# Editing a nanobody against a DUF192 domain protein

The surface that the nanobody covered lay mostly in the C-terminal part of a DUF192 domain-containing protein from Alphaproteobacteria. It took in the end of a helix, the loop after it and short stretches of strand, mixing small and hydrophobic residues with several charged ones. All structures and outcomes here were predicted rather than measured, so real binding may differ.

Target sequence: MLYVVLSLLAWTAAAAAQERVPLTVETAAGVRHEFQVEIAATEAERNRGLMYRQELAPDHGMLFVFARPTRVTMWMKNTPLPLDMLFIGNDGRIVDLHERAVPYSLDTIAAGRRARYVLEVNGGTVERLGLAVGDRVTGAGVGG

Starting nanobody (VHH): EVQLVESGGGLVQAGGSLRLSCVASGIIFSNAQRAWYRQPPGNERDWVATIAPGGTNYADSVKGRFTVSRDNAKNTLYLQMNSLEPEDTATYYCWDFKNRIWGQGTLVTVSS

Folding the sequences together gives this model.
Amino acid sequence: MLYVVLSLLAWTAAAAAQERVPLTVETAAGVRHEFQVEIAATEAERNRGLMYRQELAPDHGMLFVFARPTRVTMWMKNTPLPLDMLFIGNDGRIVDLHERAVPYSLDTIAAGRRARYVLEVNGGTVERLGLAVGDRVTGAGVGG
Amino acid sequence: EVQLVESGGGLVQAGGSLRLSCVASGIIFSNAQRAWYRQPPGNERDWVATIAPGGTNYADSVKGRFTVSRDNAKNTLYLQMNSLEPEDTATYYCWDFKNRIWGQGTLVTVSS
């Protein structure tokens, strides 16, 4: 009985752990910034996003992947971390961004351009690193 | 309340030059990322150029011909457009990413 409960908890903890993959953002000045990102590629993964996440390392993030370019909408439901959102086109260029999305907000944040990917990182990252629309994103399957 | 006003558009012959201005008023952070977009007749807005603390970015179609710059003392964003082509005909808008607002636009018409 006790071993069954411990096995289920261990199994669920292992199933919740998500492997991170490298992703790079290169600025206009040629400075490369590396991130370690979790991938949200299924509808369930994208809907969960970073909900309930209490901490996110400065170089960590989540890459949302859509089957085709679309006018993506995002929100901060159940999300205690302030986030920056980078909307990325099919060719890997950042096409729009939203800085310091408000924790727990139910307001819809819509991309101004069609996007294939969204990169979510800690709020303030865009300003700290000088990231901009037009910057190139590579890795984690972006562009492929 | 932040307001953006574009100016400097007009009619120009192919090969000519124009300088567009976007004056911002209200509270704007000095390191705000700003961009120029353009909307050709009957089409969606296309990204043209961005200026940010990390540098400047240009769409491939304008690289080498257009230059974005700013004068922070005047709270003004500029777009210098050289070697204009008829395909550059559009209404040009500036965009502020922090406040997420557009200007009213300025029409540029390039005749062949």
């Amino acid at each position: 009985m006790l071993y069954v409960v411990l096995s289920l908890l261990a199994w669920t903890a292992a199933a919740a752990a998500q492997e991170r993959v490298p992703l790079t953002v290169e600025t206009a000045a040629g400075v490369r910034h590396e991130f370690q990102v979790e991938i949200a590629a299924t509808e369930a993964e994208r809907n969960r996003g970073l909900m309930y996440r209490q901490e996110l390392a400065p170089d960590h993030g989540m890459l949302f992947v859509f089957a085709r370019p679309t006018r993506v909408t995002m929100w901060m439901k159940n999300t205690p971390l302030p986030l920056d959102m980078l909307f990325i086109g099919n060719d890997g260029r950042i096409v729009d961004l939203h800085e310091r999305a408000v924790p727990y907000s139910l307001d819809t944040i819509a991309a101004g351009r069609r996007a294939r990917y969204v990169l979510e990182v800690n709020g303030g990252t865009v300003e700290r690193l000088g990231l901009a629309v037009g910057d190139r994103v590579t890795g984690a399957g972006v562009g492929g | 309340e932040v307001q953006l006003v574009e100016s400097g558009g007009g009619l120009v012959q192919a090969g000519g030059s124009l300088r567009l201005s976007c004056v911002a008023s209200g509270i704007i952070f000095s390191n705000a990322q700003r961009a120029w977009y353009r909307q050709p007749p009957g089409n969606e807005r296309d990204w043209v150029a961005t200026i940010a603390p990390g540098g400047t970015n240009y769409a491939d179609s304008v690289k080498g011909r257009f230059t974005v710059s700013r004068d922070n003392a005047k709270n003004t964003l500029y777009l210098q457009m050289n070697s204009l082509e008829p395909e550059d005909t559009a209404t040009y808008y500036c965009w502020d990413f922090k406040n997420r607002i557009w200007g009213q636009g300025t029409l540029v018409t390039v005749s062949s």

On the target, V126 and E127 lay in the helix, G130 to V133 formed the loop, and G134 and D135 continued into a strand. The site also included strand residues R93 and V95 to L97, and loop residues such as A28 and R113. Numbering runs sequentially along each chain and follows no antibody scheme.

Each mutant was compared with the parent, the best design up to that point. The first parent was the starting nanobody, which could not be placed on the target with confidence.

## T56S and Y58W

The CDR2 pair T56S and Y58W ranked about level with the parent. Serine removed a methyl group at binder position 56, and tryptophan enlarged the ring at 58. The binder's placement was uncertain both before and after, and the edits were not kept.

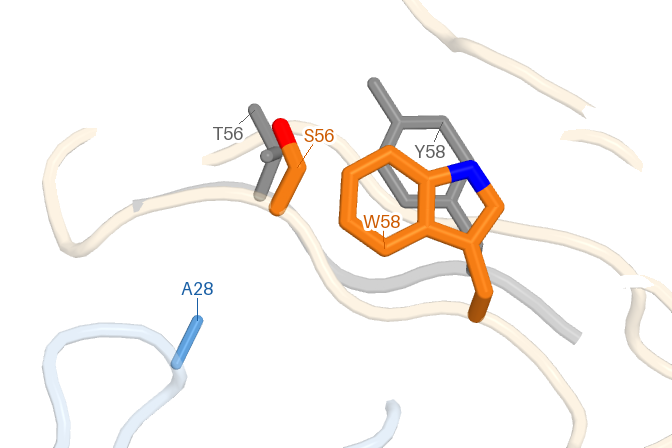
T56S and Y58W with target A28, showing old side chains in gray, new ones in orange and target residues in blue. Each close-up shows one of several predicted models, with close polar atoms joined by dashes; the text follows the consensus of the predictions, so the two can differ.

## G54D

G54D ranked worse. It put a negative charge into CDR2 and removed the backbone freedom of glycine. Either might have been costly, but neither design had a dependable pose in which to check.

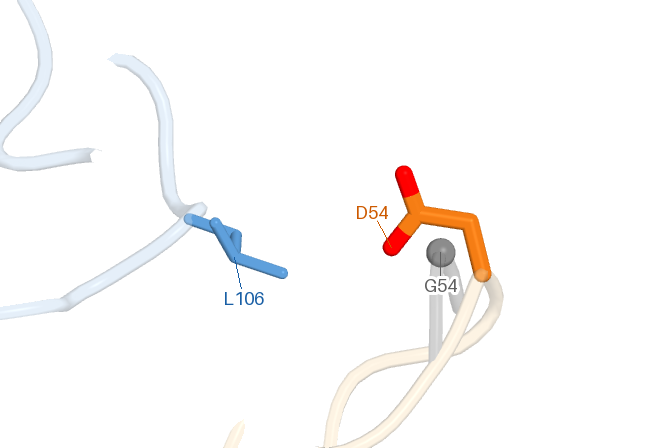
G54D with target L106, with the old binder laid onto the new pose.

## F97M

In CDR3, F97M also ranked below the parent. Methionine stayed hydrophobic but replaced a flat, rigid ring with a flexible chain. The ring's shape may have mattered, although no trustworthy contacts showed this.

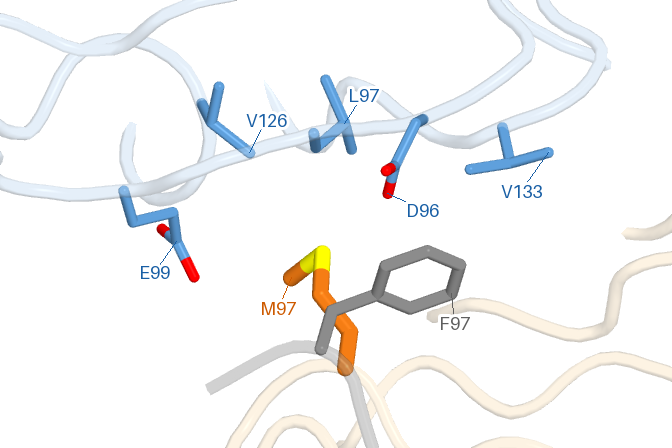
F97M with target D96, L97, E99, V126 and V133.

## Q33I and N57S

Combining Q33I in CDR1 with N57S in CDR2 gave a worse ranking. Each edit removed an amide able to both donate and accept hydrogen bonds. The pose remained unsettled, and the loss could not be assigned to either edit.

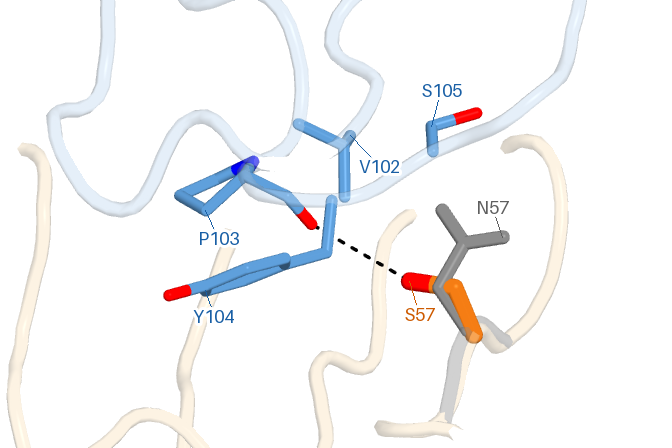
N57S with target V102, P103, Y104 and S105, with the old binder laid onto the new pose.

## Y58E

Y58E ranked worse than the parent. It exchanged an aromatic CDR2 side chain for a flexible acid. With both designs poorly located on the target, contacts offered no explanation.

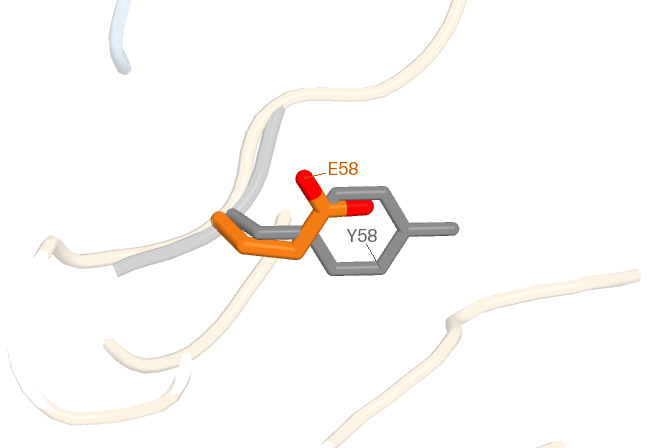
Y58E, with no target residue close enough to be drawn.

## N57I and F97Y

Together, N57I and F97Y lowered the ranking. The first replaced a CDR2 amide with a branched hydrocarbon, and the second added a hydroxyl to the CDR3 ring. No reliable pose emerged, and the pair said little about either edit alone.

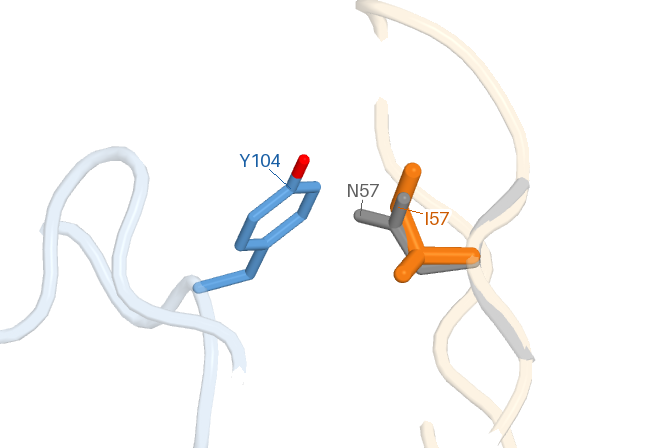
N57I with target Y104, with the old binder laid onto the new pose.

## Y58D

Y58D ranked worse, again with no clear placement. Both acids had now fared poorly at binder position 58, whereas the mutant carrying tryptophan had held level. This suggested a preference for a ring, or against negative charge.

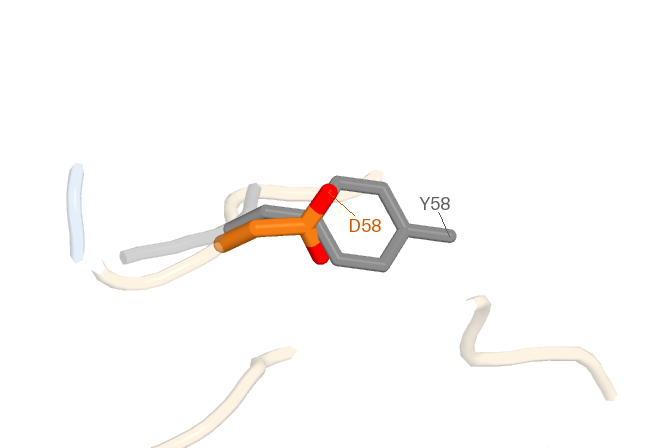
Y58D, with no target residue near enough to be shown.

## F97D

The parent also ranked better than F97D. Aspartate replaced a large nonpolar face with a short, charged group that is costly to bury. The pose was still unreliable, but the result agreed with F97M in hinting that the ring was useful.

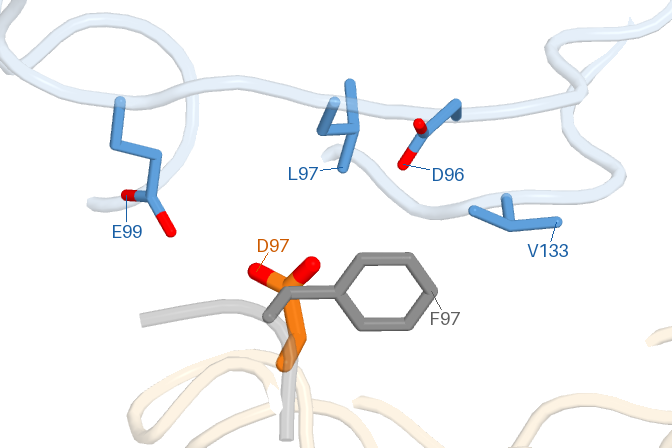
F97D with target D96, L97, E99 and V133.

## G54H and G55F

G54H with G55F ranked worse. Two neighbouring CDR2 glycines became ring-bearing residues, which could have crowded the loop or restricted its turn. No firm contacts were available to test this, and the starting design remained the parent.

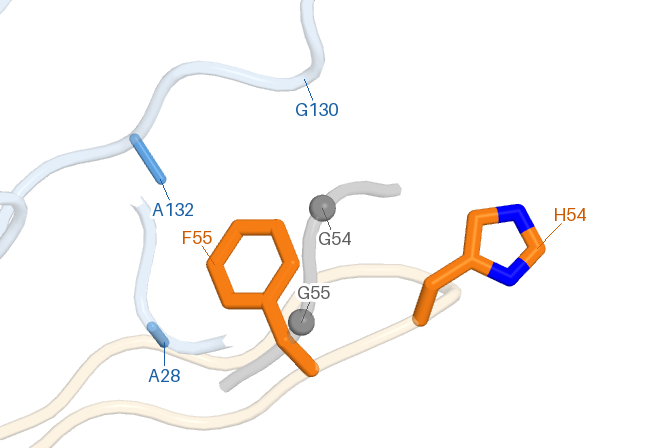
G54H and G55F with target A28, G130 and A132.

## T56I

T56I ranked better and became the parent. The binder could now be placed on the target, with its I56 just grazing target A28.

Isoleucine kept the branched shape of threonine but replaced the hydroxyl with hydrocarbon, a reasonable match for an alanine methyl. Serine, in the earlier pair, had brought no gain. So light a contact hardly explained the improvement, however, and an effect on the shape of CDR2 was also possible.

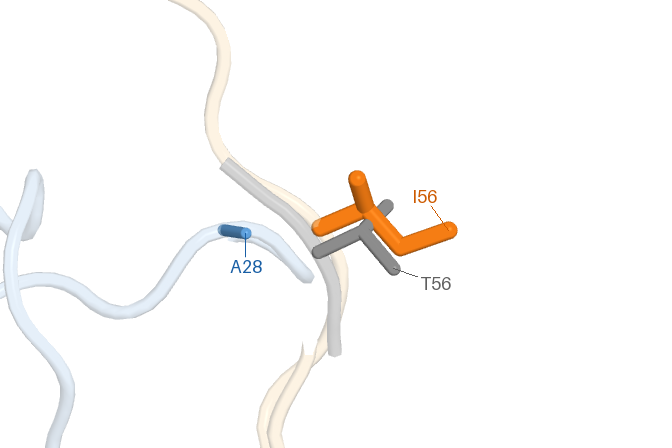
T56I with target A28.

## F97Y

Made alone on the I56 parent, F97Y improved the ranking and was carried forward. Binder F97 had rested against target L97 and V133, and the tyrosine kept only the contact with V133.

Unlike methionine or aspartate, tyrosine preserved the aromatic ring. Its hydroxyl may have suited the polar surroundings near target D96, but no new hydrogen bond appeared, so the contacts left the gain unexplained. The earlier loss with N57I could have come from that partner edit or from the different parent.

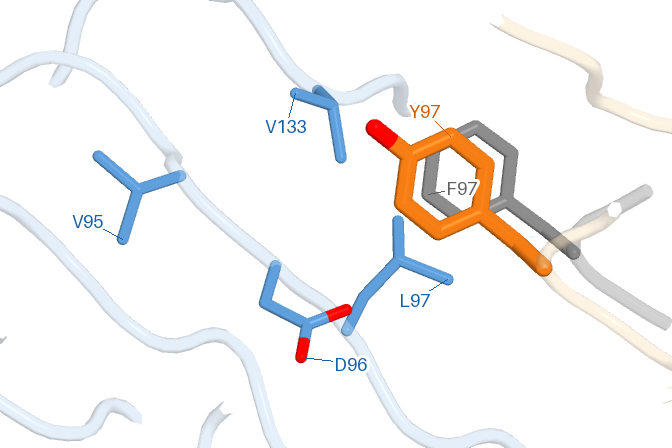
F97Y with target V95, D96, L97 and V133.

## G54W and Y58F

The pair G54W and Y58F ranked better and formed the next parent. Binder G54 had only brushed target T27, A28, A29 and G130. Tryptophan lay against V126, E127, G130 and L131, where the helix ran into the loop, and made hydrogen bonds to the backbone of G130 and L131. A broad ring plausibly suited this spot because the target's glycine left the main chain accessible.

Binder Y58 had made no lasting contact, and F58 reached target R93 only lightly. Elsewhere, the backbone of binder R45 gained a hydrogen bond to target R113. Binder N57 lost its contact with target A28, and binder K63 no longer sat near the like charge of R93. The contacts pointed toward W54, but this mutant alone could not separate the edits.

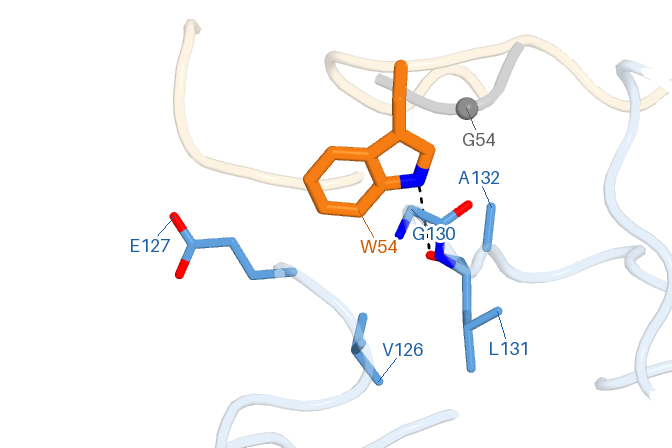
G54W with target V126, E127, G130, L131 and A132.

## W54Q

W54Q ranked far worse. Glutamine still lay against target G130, but lost the tryptophan's contacts with V126, E127 and L131 and both backbone hydrogen bonds. A new salt bridge between binder E44 and target R71 did not make up for this. A slender, flexible amide apparently could not cover the surface as the indole had.

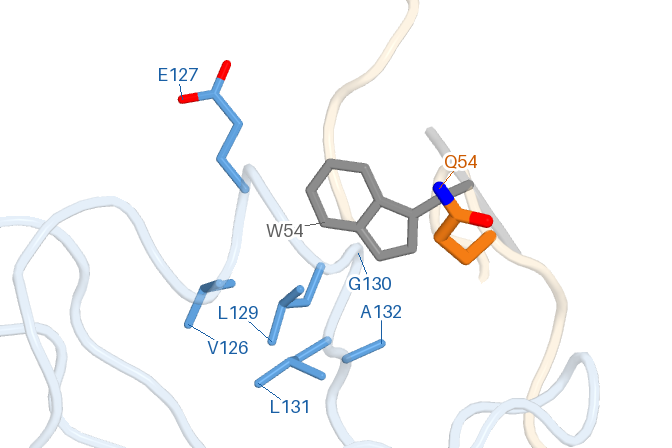
W54Q with target V126, E127 and L129 to A132.

## W54G

Reverting to glycine with W54G ranked worse. Position 54 returned to faint contacts with target T27, A28, A29 and G130, and the hydrogen bond from binder R45 to target R113 disappeared.

Because F58 stayed in place, this mutant isolated a benefit from the tryptophan. Glycine also cost less than glutamine had, so added bulk was not sufficient. An ill-fitting polar side chain may have been worse than none, in keeping with the earlier losses involving aspartate and histidine.

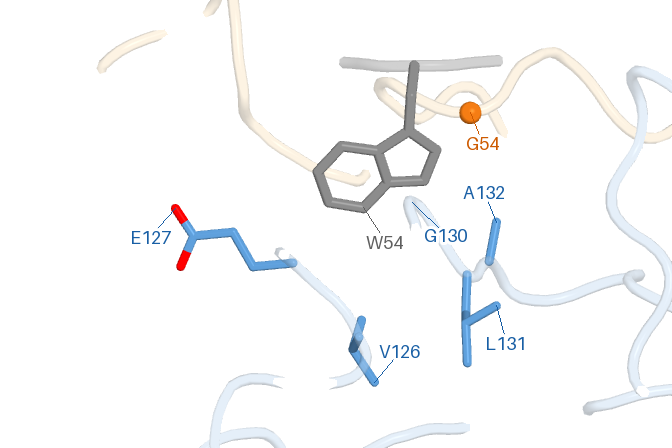
W54G with target V126, E127, G130, L131 and A132.

## Q33M and W54Q

With Q33M and W54Q together, the design ranked far below the parent, and its placement became uncertain. In the parent, binder Q33 had hydrogen-bonded to the backbone of target L131 and V133 and leaned on A132. Methionine had similar reach but no amide for such bonds.

W54Q alone had already caused a large drop, so the ranking said little about Q33M. That single mutant had kept a defined pose, however, suggesting that Q33 helped hold the binder in place.

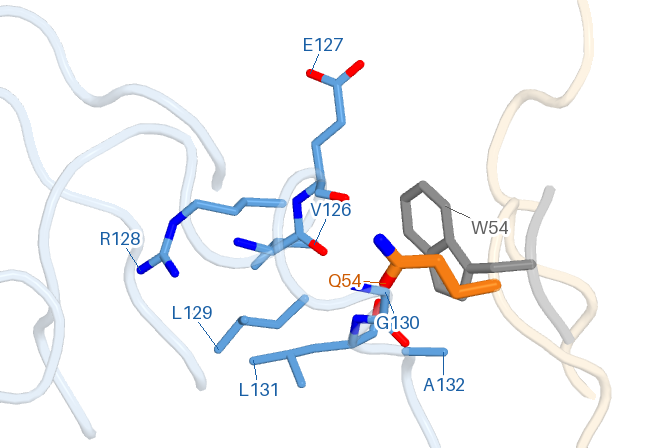
W54Q with target V126 to A132, with the mutant laid onto the earlier design's pose.

## P53A and W54Q

P53A with W54Q likewise ranked far worse. Neither proline nor alanine at binder position 53 made a persistent target contact. Q54 touched target G130 and found a hydrogen bond to the backbone of L129, but the tryptophan's wider contacts were gone. Any flexibility gained by removing the proline failed to rescue the glutamine.

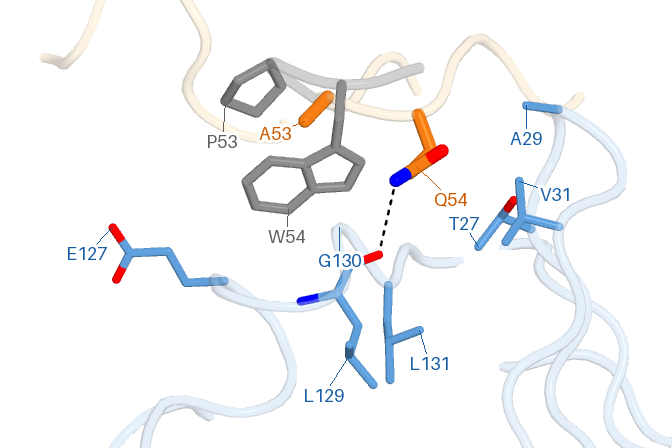
P53A and W54Q with target T27, A29, V31, E127 and L129 to L131.

## N57Y

The single edit N57Y ranked far worse and left the binder without a reliable pose. Binder N57 had sat against target G134 while hydrogen-bonding to D135 and the backbone of V133. Tyrosine was probably too large for that close fit and could not reproduce the amide's bonds. The earlier pairs containing serine or isoleucine here had also lost ground, consistent with a need for asparagine.

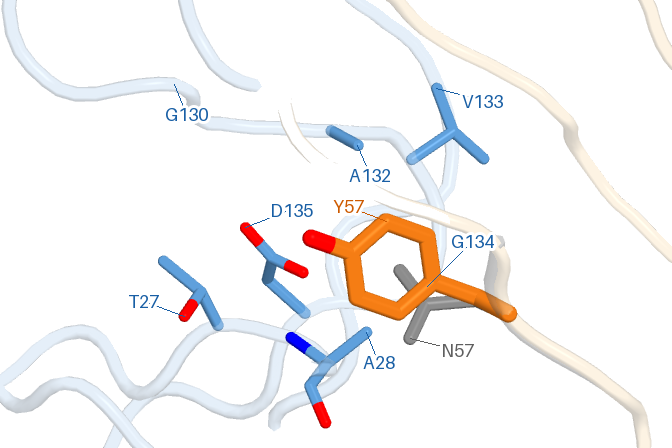
N57Y with target T27, A28, G130 and A132 to D135, with the mutant laid onto the earlier design's pose.

## G54W, T56I, Y58F and F97Y combined

The best design carried these four edits. It ranked far better than the start, and its predicted interface was confident.

Final nanobody: EVQLVESGGGLVQAGGSLRLSCVASGIIFSNAQRAWYRQPPGNERDWVATIAPWGINFADSVKGRFTVSRDNAKNTLYLQMNSLEPEDTATYYCWDYKNRIWGQGTLVTVSS

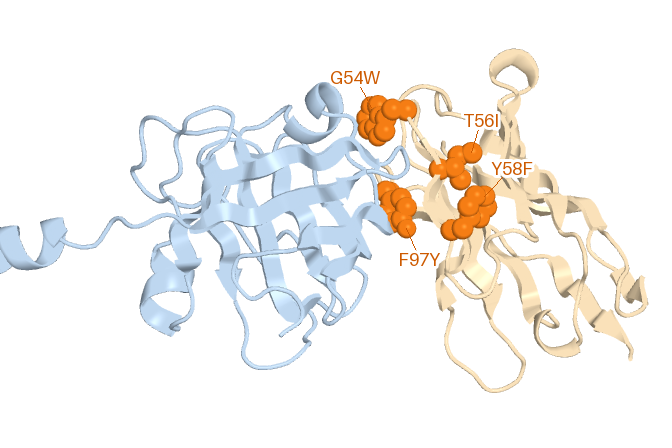
The whole final complex, with the target in pale blue, the binder in pale orange and side chains differing from the start as orange spheres.

## What the predictions favored for this target

The predictions favored a binder that followed the target from V126 to D135 and satisfied its exposed backbone. This called for a broad indole at binder position 54, covering the helix end and bonding to G130 and L131. It also called for amides at 33 and 57, with Q33 bonding to L131 and V133, and N57 to V133 and D135. The evidence was more direct for W54 and N57 than for Q33.

Tyrosine was preferred at binder position 97, where it finally lay against target D96 and V133, and isoleucine was preferred at 56. An aromatic residue seemed acceptable at 58, although Y58F was never tested alone.

Several unedited residues completed the modelled interface. Binder T50 met target V133, W47 met G134, and Y37 and the R45 backbone engaged R113. Binder D60 and R100 formed salt bridges with target R93 and D96, respectively.

The predictions argued against replacing W54 with glutamine or glycine, putting a bulky ring at 57, or giving up the ring at 97. Removing the amide at 33 looked risky, and acids at 54, 58 and 97 all ranked worse in the starting design.